Client: The target is a methylated-DNA-[protein]-cysteine S-methyltransferase DNA binding domain-containing protein from Gammaproteobacteria.

Target sequence: MSHSQLNWQTLEKPEPLLTYCYTTPAGSLAIQMRGKLLCKLQWLLAPPLEAERGASPTALEQQLNHYWLTGKIAISTALLQQGTEFQHKVWRALSLIPLGQTRTYGELAKELDTSPRALANACRQNPFPVIIPCHRVLAMTGIGGYAGASTGKLVKIKAALLQHEKMLIHDI

Starting nanobody: QLQLVESGGGLVQAGGSMRLSCAASGTFSNYLVGWHRQAPGKQRELVAKIFKDVTDYDDSVKGRFTISRDNTKNTVYLQMNSLKVEDTAVYYCAAVKISPPSKFYWGQGTQVTVSS

Co-folded model of the target and the binder:
Amino acid sequence: MSHSQLNWQTLEKPEPLLTYCYTTPAGSLAIQMRGKLLCKLQWLLAPPLEAERGASPTALEQQLNHYWLTGKIAISTALLQQGTEFQHKVWRALSLIPLGQTRTYGELAKELDTSPRALANACRQNPFPVIIPCHRVLAMTGIGGYAGASTGKLVKIKAALLQHEKMLIHDI
Amino acid sequence: QLQLVESGGGLVQAGGSMRLSCAASGTFSNYLVGWHRQAPGKQRELVAKIFKDVTDYDDSVKGRFTISRDNTKNTVYLQMNSLKVEDTAVYYCAAVKISPPSKFYWGQGTQVTVSS
């Protein structure tokens, strides 16, 4: 499966924010929905609240489950339109990084005619980790940060995703 | 420590069917689980894998093998139909916890022999 086209939509009428817990082999993600729109994915550092323990939306969960088996992302679920034009430029470039490959912040910043700091900020503000593969961008000197953290559990999740993608390429 | 035990192997004639079972010592619904096989003199190869309700297969077994699971029994199955002599191998169950480093848990293997 090549890179998928993301389906960005505006929220046409008020909908409550509902939070679901999606468990993965690398940890748990909070899934935040308004109606049929996916608003945010967020790695959980603590046990989910009771409301967050509900079943994920079935269609989205099945689309995400394919990532763990094949590394391919084919998300048809509508995503809440958000972010600046610059953020979308960065997120689109991230989505083009193939499974099992990585780029550095400096390399990608040069390609997009921006500073590494501005690029890193856009990566940090990615609302859909895994779907938009910000984990595939590294610092020149090492793994770098992930999801706003420079150490700890979130950076360990980044390392695990990268190792998993190497495993998928070699069919182990 | 998660422990896996395969069962269900044996001798079968070509064209026949067999179901392998992989029983886990605890819950493994959040693991990526796969069946691998190793024929004599060959490298171990992935045959089928499952995560929750999604499956994926090696091209050599698509349409003939089906991986499934029963979470109430902590068991994953491999239904093998239309067996061929080249399917003869030791079949291993593996579960993977994605972490740095990823942890693989392997069963002891079960022999499948397909005779012509």

Consultant: All the structures and binding effects here come from computation rather than measurement.

Client: The first round mutates the binder's isoleucine 50 to proline, valine 54 to threonine and isoleucine 98 to tryptophan. Ile50 grazes target Leu69, Val54 rests on target Asn65, His66 and Leu69, and Ile98 meets target Pro25, Trp68 and His164. What would you expect?

Consultant: Expect much weaker binding. No reliable pose emerges. Proline may distort the binder's CDR2 loop, or tryptophan may be too bulky for its site.

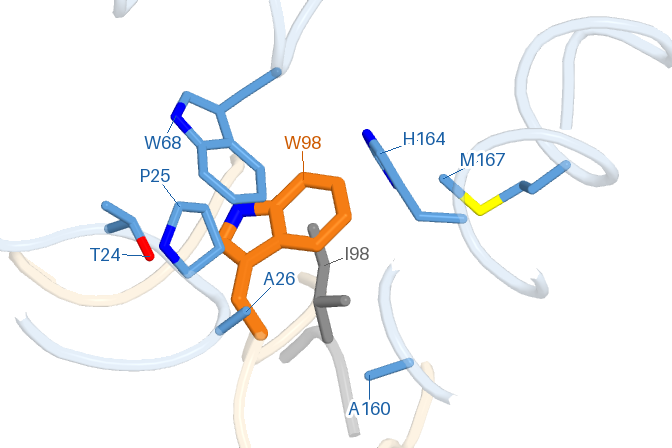
Isoleucine 98 to tryptophan, overlaid on the earlier pose near target Pro25, Trp68 and His164, with the old side chain gray, the new orange and the target blue. These views use one predicted model apiece and draw its polar contacts as dashes; the text counts only contacts that most of the models share.

Client: Next come aspartate 53 to threonine, valine 54 to isoleucine and lysine 97 to isoleucine. Asp53 hydrogen-bonds to target Asn65, Val54 lies on the same helix, and Lys97 has no steady partner. Would the binder hold more firmly?

Consultant: No, less firmly, by prediction. Ile54 keeps valine's contacts, but Thr53 only brushes target Gln62, and Ile97 target Pro25. Binder Lys52 and Val96 also slip off target Asn65 and Met167, respectively. The lost hydrogen bond may contribute.

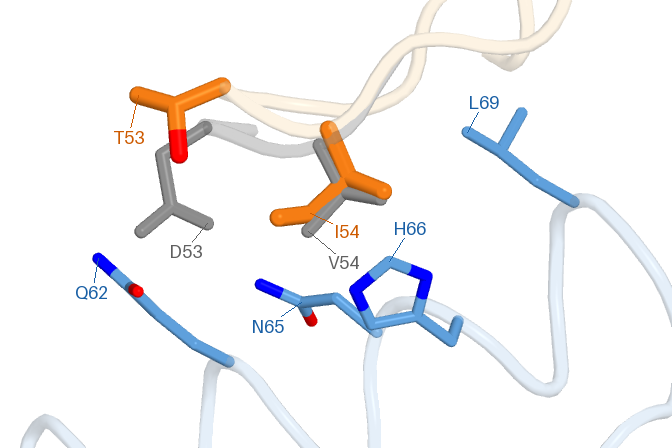
Valine 54 to isoleucine and aspartate 53 to threonine, beside target Gln62, Asn65, His66 and Leu69.

Client: Take phenylalanine 51 to leucine, isoleucine 98 to valine and phenylalanine 104 to tyrosine. Phe51 and Ile98 share target Pro25 and Trp68, while Phe104 covers target Met167 and Ile172. Does this outperform the starting design?

Consultant: No, it is predicted to underperform badly, with no dependable pose. Shrinking two side chains on one hydrophobic patch may leave it poorly filled.

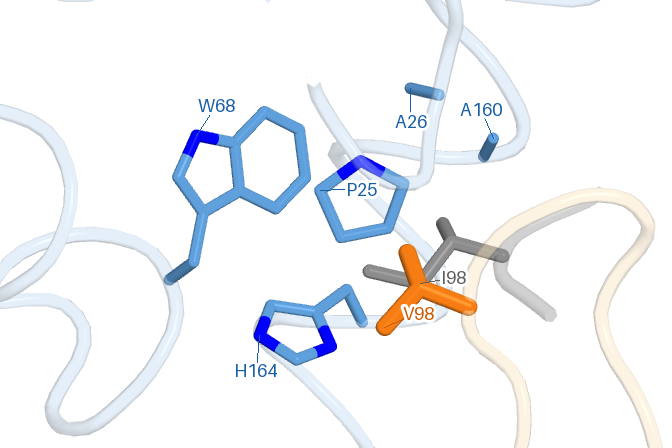
Isoleucine 98 to valine, among target Pro25, Ala26, Trp68, Ala160 and His164.

Client: What about phenylalanine 51 to serine, aspartate 53 to serine and proline 100 to glutamate? Phe51 contacts target Pro25, Asn65, Trp68 and Leu69, Asp53 bonds to that asparagine, and Pro100 skims target Gln163. Is affinity lost?

Consultant: Yes, predicted affinity falls sharply, and the binder's placement is uncertain. Serine probably cannot replace the ring's broad nonpolar surface.

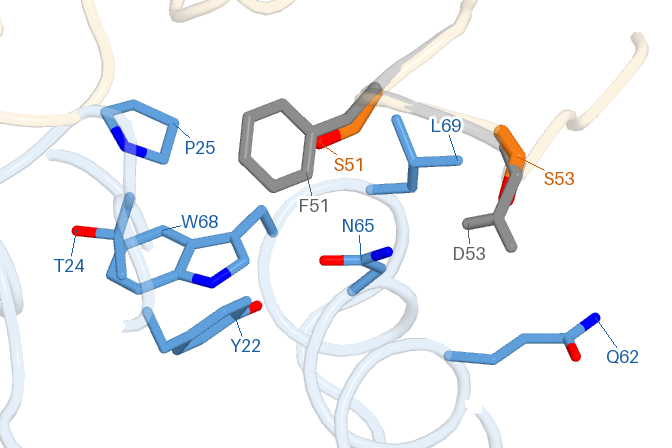
Phenylalanine 51 and aspartate 53 to serine, overlaid on the earlier pose near target Pro25, Asn65, Trp68 and Leu69.

Client: Now leucine 32 to isoleucine, valine 54 to isoleucine and phenylalanine 104 to tyrosine. Leu32 and Val54 both touch target Leu69, and Phe104 touches target Met167 and Ile172. Tell me whether this gains or loses affinity.

Consultant: It gains predicted affinity and becomes the best design so far. Ile32 retains target Leu69, Ile54 adds target Gln62, and Tyr104 shifts to target Asp171, although binder Asp53 loses its hydrogen bond. Ile54 and Tyr104 both appeared in poorer variants, so Ile32 or the combination may be responsible.

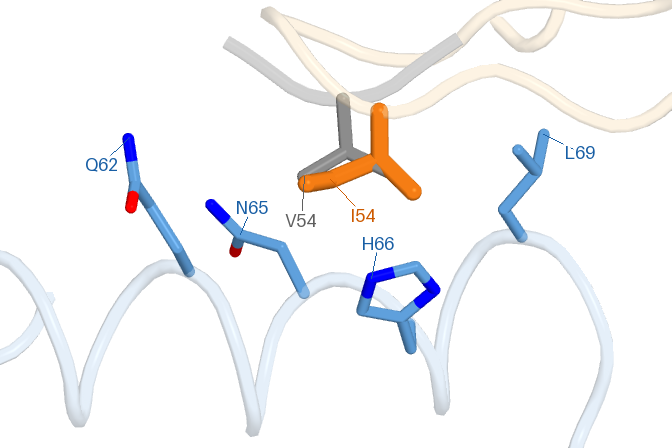
Valine 54 to isoleucine, against target Gln62, Asn65, His66 and Leu69.

Client: On that design, evaluate phenylalanine 51 to tryptophan, aspartate 53 to threonine and isoleucine 54 to threonine. Phe51 sits on target Pro25, Trp68 and Leu69, Asp53 grazes target Gln62, and Ile54 spans target Gln62, Asn65, His66 and Leu69.

Consultant: Computed affinity increases, and all three mutations carry forward. Trp51 adds target Thr24 and Asn65 to the ring's contacts, both Trp51 and Thr54 hydrogen-bond to that asparagine, and Thr53 has no steady partner. Binder Ile32 moves from target Leu69 to Pro25 and Trp68. The indole and threonine's hydroxyl plausibly help by satisfying a polar group amid nonpolar packing.

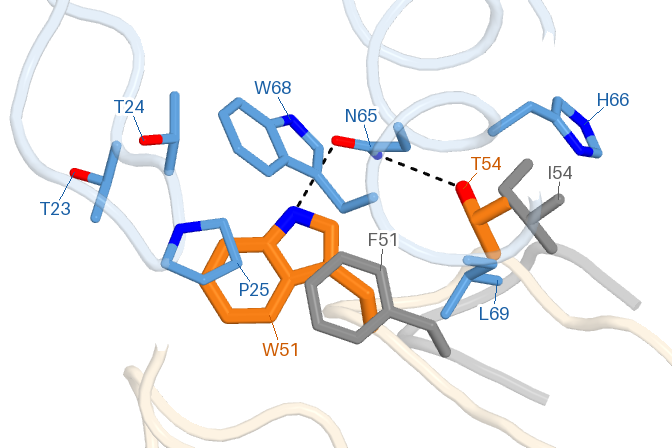
Phenylalanine 51 to tryptophan and isoleucine 54 to threonine, with target Thr24, Pro25, Asn65, Trp68 and Leu69.

Client: This round brings isoleucine 98 to phenylalanine, serine 102 to methionine and tyrosine 104 to valine. Ile98 nestles among target Pro25, Ala26, Trp68, Ala160 and His164. Ser102 skims target Gln163 and Met167, and Tyr104 now leans on that methionine. What would you expect?

Consultant: Expect roughly unchanged binding, so none is kept. Phe98 occupies much the same site, Val104 retains target Met167, and Met102 lies along target Gln163, His164 and Met167. Backbone hydrogen bonds to target Pro25 disappear, perhaps offsetting the added packing.

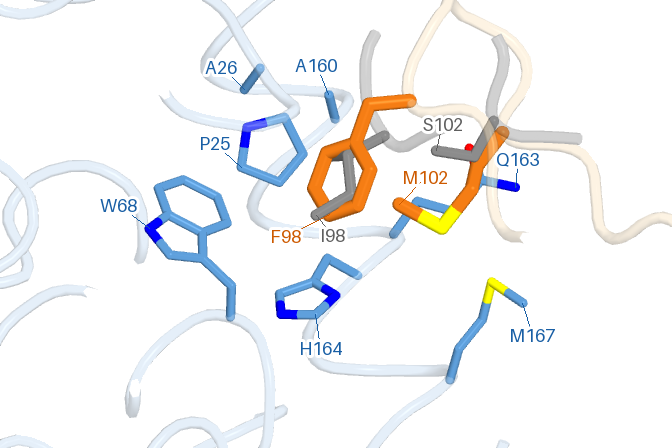
Isoleucine 98 to phenylalanine and serine 102 to methionine, near target Pro25, Trp68, Gln163, His164 and Met167.

Client: Consider tryptophan 51 to glutamine, aspartate 56 to isoleucine and serine 102 to tyrosine. Trp51 bridges the target's Pro25 loop and Asn65 helix, Asp56 touches target Leu69 and Thr70, and Ser102 makes only glancing contact. Would the hold be firmer?

Consultant: No, the modelled hold is far weaker. Gln51 keeps only target Pro25 and Leu69. Ile56 preserves aspartate's contacts and Tyr102 engages target Ala160, Gln163 and Met167, so losing the indole and its hydrogen bond is the likeliest cause.

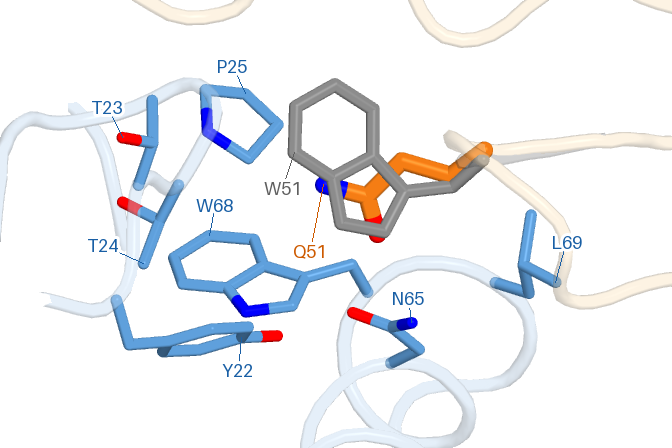
Tryptophan 51 to glutamine, beside target Thr24, Pro25, Asn65, Trp68 and Leu69.

Client: Next are tryptophan 51 to serine, lysine 52 to serine and threonine 54 to asparagine. Trp51 and Thr54 hydrogen-bond to target Asn65, and Lys52 to the backbone of target Thr23. Does this outperform the best design so far?

Consultant: No, it falls far short in the predictions and finds no convincing pose. Removing the ring at 51 is again a suspect, though its neighbours change too.

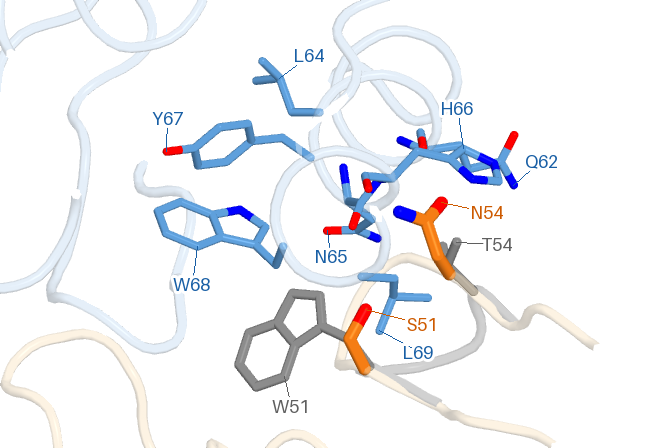
Tryptophan 51 to serine and threonine 54 to asparagine, overlaid on the earlier pose near target Asn65, His66, Trp68 and Leu69.

Client: Then isoleucine 32 to leucine, threonine 54 to arginine and aspartate 56 to serine. Ile32 meets target Pro25 and Trp68, Thr54 target Asn65, His66 and Leu69, and Asp56 target Leu69 and Thr70. Does this lose affinity?

Consultant: Yes, a large loss is predicted, with no trustworthy pose. Long, charged arginine may not fit where threonine sits close against the helix.

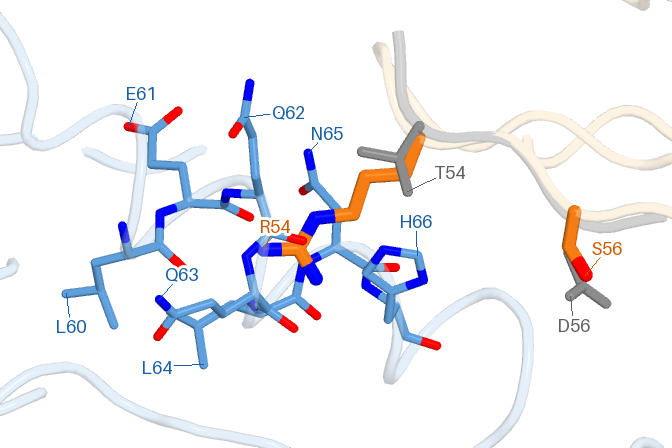
Threonine 54 to arginine and aspartate 56 to serine, overlaid on the earlier pose near target Gln62, Asn65 and His66.

Client: Take isoleucine 32 to leucine, isoleucine 98 to glutamine and proline 100 to aspartate. Both isoleucines contact target Pro25 and Trp68, and Pro100 rests on target Lys156 and Ala160. Does it gain or lose affinity?

Consultant: It loses heavily in predicted affinity, and no clear binding mode remains. Polar replacements at 98 and 100 probably sacrifice hydrophobic packing and are costly to strip of water.

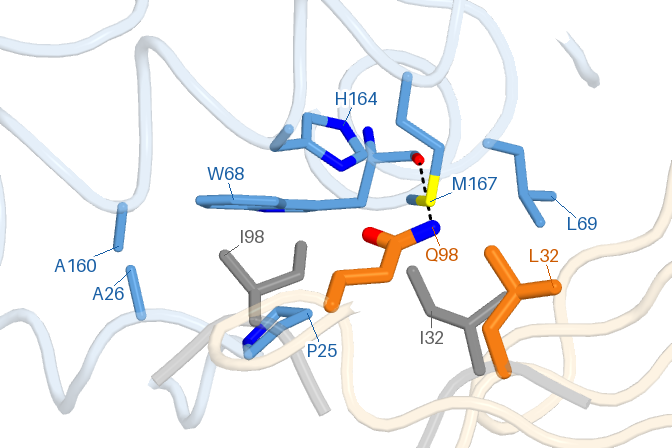
Isoleucine 98 to glutamine and isoleucine 32 to leucine, near target Pro25, Trp68, Leu69 and His164.

Client: Evaluate threonine 54 to glutamine, aspartate 56 to serine and serine 99 to histidine. Thr54 hydrogen-bonds to target Asn65, Asp56 touches target Leu69 and Thr70, and Ser99 shares a backbone hydrogen bond with target Pro25.

Consultant: Modelled affinity decreases greatly. Gln54 bonds to target His66 instead of Asn65, and Ser56 loses target Thr70. His99 keeps the backbone bond and adds target Ala26, so the damage more likely lies at 54 or 56.

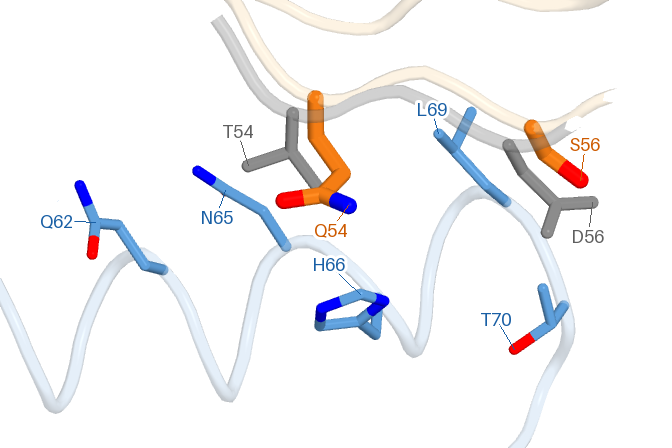
Threonine 54 to glutamine and aspartate 56 to serine, along target Asn65, His66, Leu69 and Thr70.

Client: Now valine 96 to leucine, isoleucine 98 to valine and proline 101 to aspartate, all in CDR3. Val96 has no steady contact, Ile98 sits between the target's Pro25 loop, Trp68 and His164 helix, and Pro101 grazes target Gln163. What would you expect?

Consultant: Expect stronger binding, probably, making this the best design so far. Leu96 reaches target Met167, Val98 keeps isoleucine's packing partners, and Asp101 has no lasting contact. Binder Pro100 gains target Ala159 and binder Tyr104 gains target Asp171, though the backbone bonds to target Pro25 go. A closer fit along the Met167 helix may explain the gain, but no single mutation can be credited.

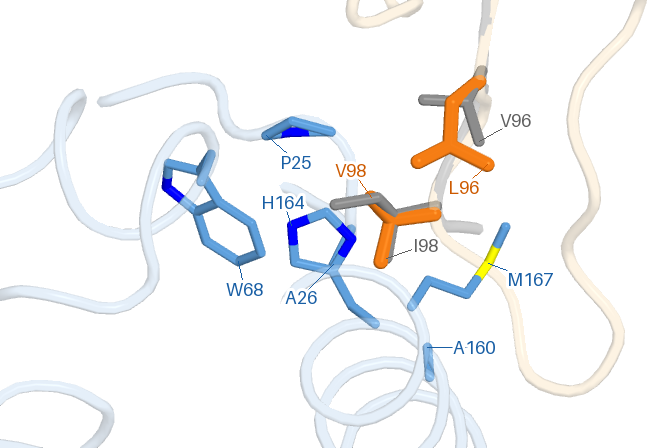
Isoleucine 98 to valine and valine 96 to leucine, with target Pro25, Trp68, His164 and Met167.

Client: From there, try tryptophan 51 to tyrosine, aspartate 56 to tyrosine and aspartate 101 to glutamate. Trp51 covers target Thr24, Pro25, Asn65 and Leu69, Asp56 meets target Leu69 and Thr70, and Asp101 is unengaged. Would it hold more firmly?

Consultant: No, about as firmly as before in the model, so nothing changes. Both tyrosines preserve the packing, and Glu101 stays unengaged. Tyr51 hydrogen-bonds to the backbone of target Thr23 in place of Asn65, apparently a fair exchange.

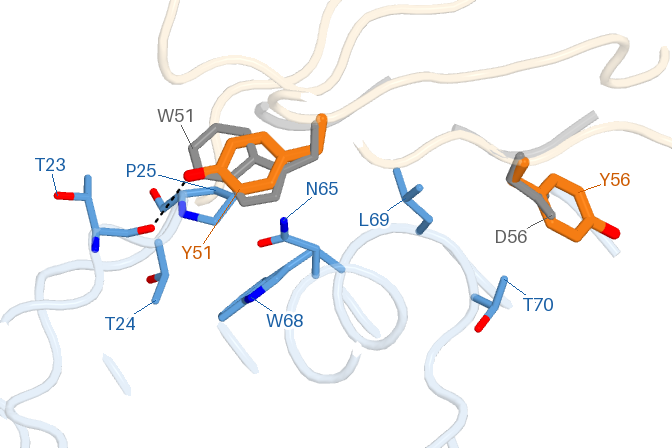
Tryptophan 51 and aspartate 56 to tyrosine, beside target Thr23, Pro25, Asn65, Leu69 and Thr70.

Client: Suppose tryptophan 51 to tyrosine comes with lysine 52 to serine and threonine 55 to alanine. Trp51 bonds to target Asn65, Lys52 to target Thr23, and Thr55 brushes target His66 and Leu69. Does that outperform the best design so far?

Consultant: No, they are predicted to perform alike, and the variant is set aside. Ser52 and Ala55 make only faint contact, and binder Lys49 loses its salt bridge to target Asp171. Tyr51 bonds to target Thr23, possibly standing in for Lys52.

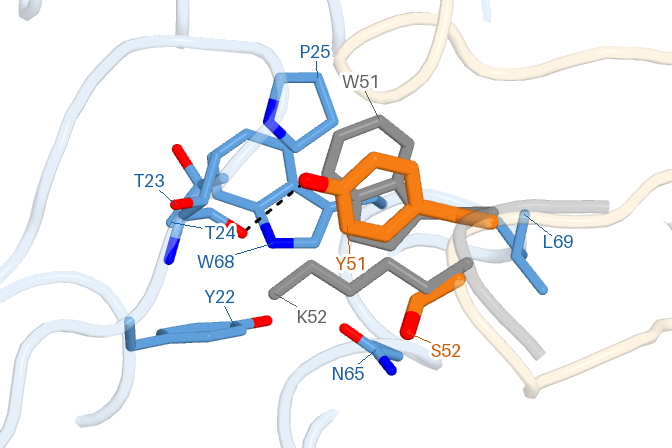
Tryptophan 51 to tyrosine and lysine 52 to serine, near target Thr23, Thr24, Pro25 and Asn65.

Client: And tryptophan 51 to tyrosine, lysine 52 to aspartate and threonine 53 to glycine? Trp51 and Lys52 have those same bonds, while Thr53 has no steady partner. Is affinity lost?

Consultant: No, predicted affinity is preserved, though the mutations are not kept. Tyr51 again bonds to target Thr23, Gly53 stays clear, and Asp52 lies near the like-charged target Glu61. Water may screen that repulsion.

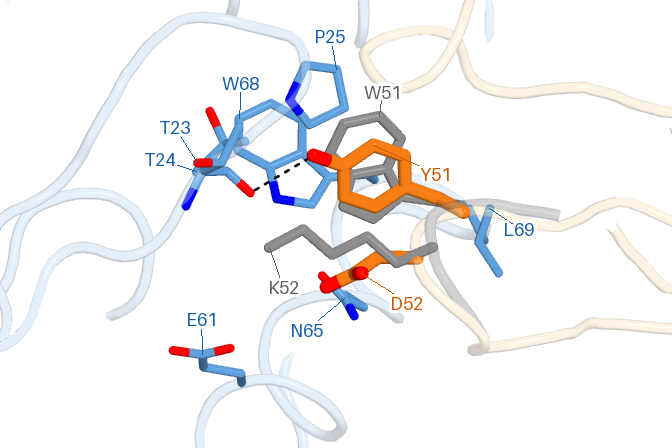
Tryptophan 51 to tyrosine and lysine 52 to aspartate, near target Thr23, Pro25, Glu61 and Asn65.

Client: Consider threonine 55 to isoleucine, aspartate 56 to tyrosine and serine 102 to tyrosine. Thr55 skims target His66 and Leu69, Asp56 rests on target Leu69 and Thr70, and Ser102's backbone bonds to target Gln163. Does it gain or lose affinity?

Consultant: Neither; computed affinity is about the same, and the design stays as it is. Ile55 remains peripheral, Tyr56 keeps both contacts, and Tyr102 lies against target Gln163, His164 and Met167, bonding to the histidine. Binder Ser99 also gains hydrogen bonds. However, binder Val98 loses target Trp68 and binder Pro100 loses target Lys156 and Ala159, which may cancel the gains.

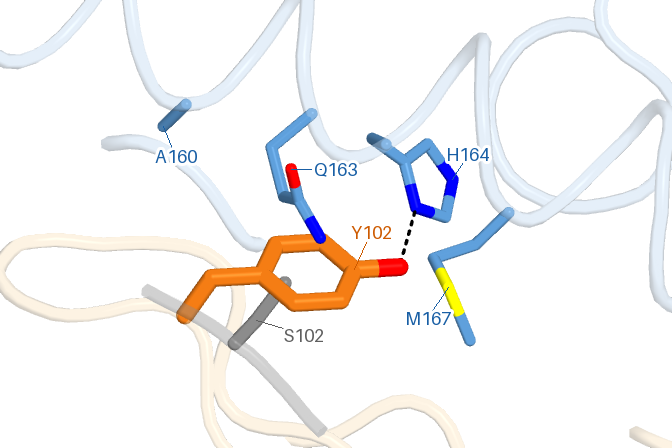
Serine 102 to tyrosine, against target Ala160, Gln163, His164 and Met167.

Client: Which design is best overall?

Consultant: The one from round thirteen, predicted to bind far better than the start. It carries Ile32, Trp51, Thr53, Thr54, Leu96, Val98, Asp101 and Tyr104.

Its sequence: QLQLVESGGGLVQAGGSMRLSCAASGTFSNYIVGWHRQAPGKQRELVAKIWKTTTDYDDSVKGRFTISRDNTKNTVYLQMNSLKVEDTAVYYCAALKVSPDSKYYWGQGTQVTVSS

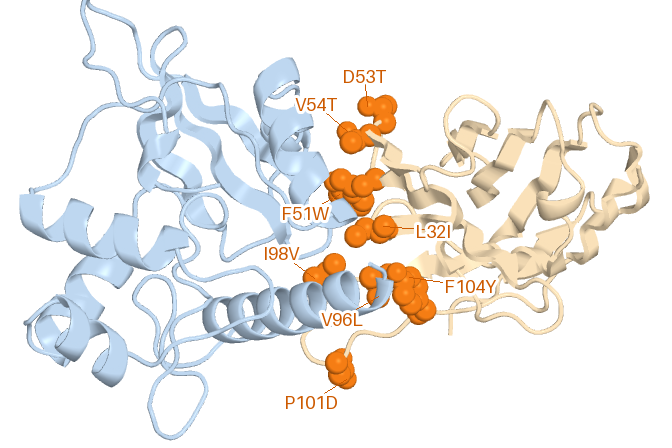
The whole final complex, with the target pale blue, the binder pale orange and side chains that differ from the start as orange spheres.

Client: What does this target want from a binder?

Consultant: The predictions favor hydrophobic cover over target Pro25, Trp68 and Leu69, hydrogen bonds to target Asn65, and packing along the target helix from Lys156 to Asp171. Mutations come in threes, so individual preferences are inferences.

In the binder's CDR2, they favor an aromatic ring at 51, especially tryptophan or tyrosine, and a compact, branched residue at 54, where threonine also offers a hydrogen bond. Position 56 accepts aspartate or tyrosine, and the unmutated Lys49 engages target Leu69 and Asp171. Elsewhere, they favor nonpolar Ile32, Leu96 and Pro100, valine or isoleucine at 98, with phenylalanine tolerated, and Tyr104 bonding to target Asp171. Binder positions 52, 53, 55, 101 and 102 look more forgiving, and extra contacts at 102 bring no evident gain.

The binder substitutions to avoid are those seen only in variants with much weaker predicted binding: leucine, serine or glutamine at 51; asparagine, glutamine or arginine at 54; serine or isoleucine at 56; tryptophan or glutamine at 98; and an acidic side chain at 100.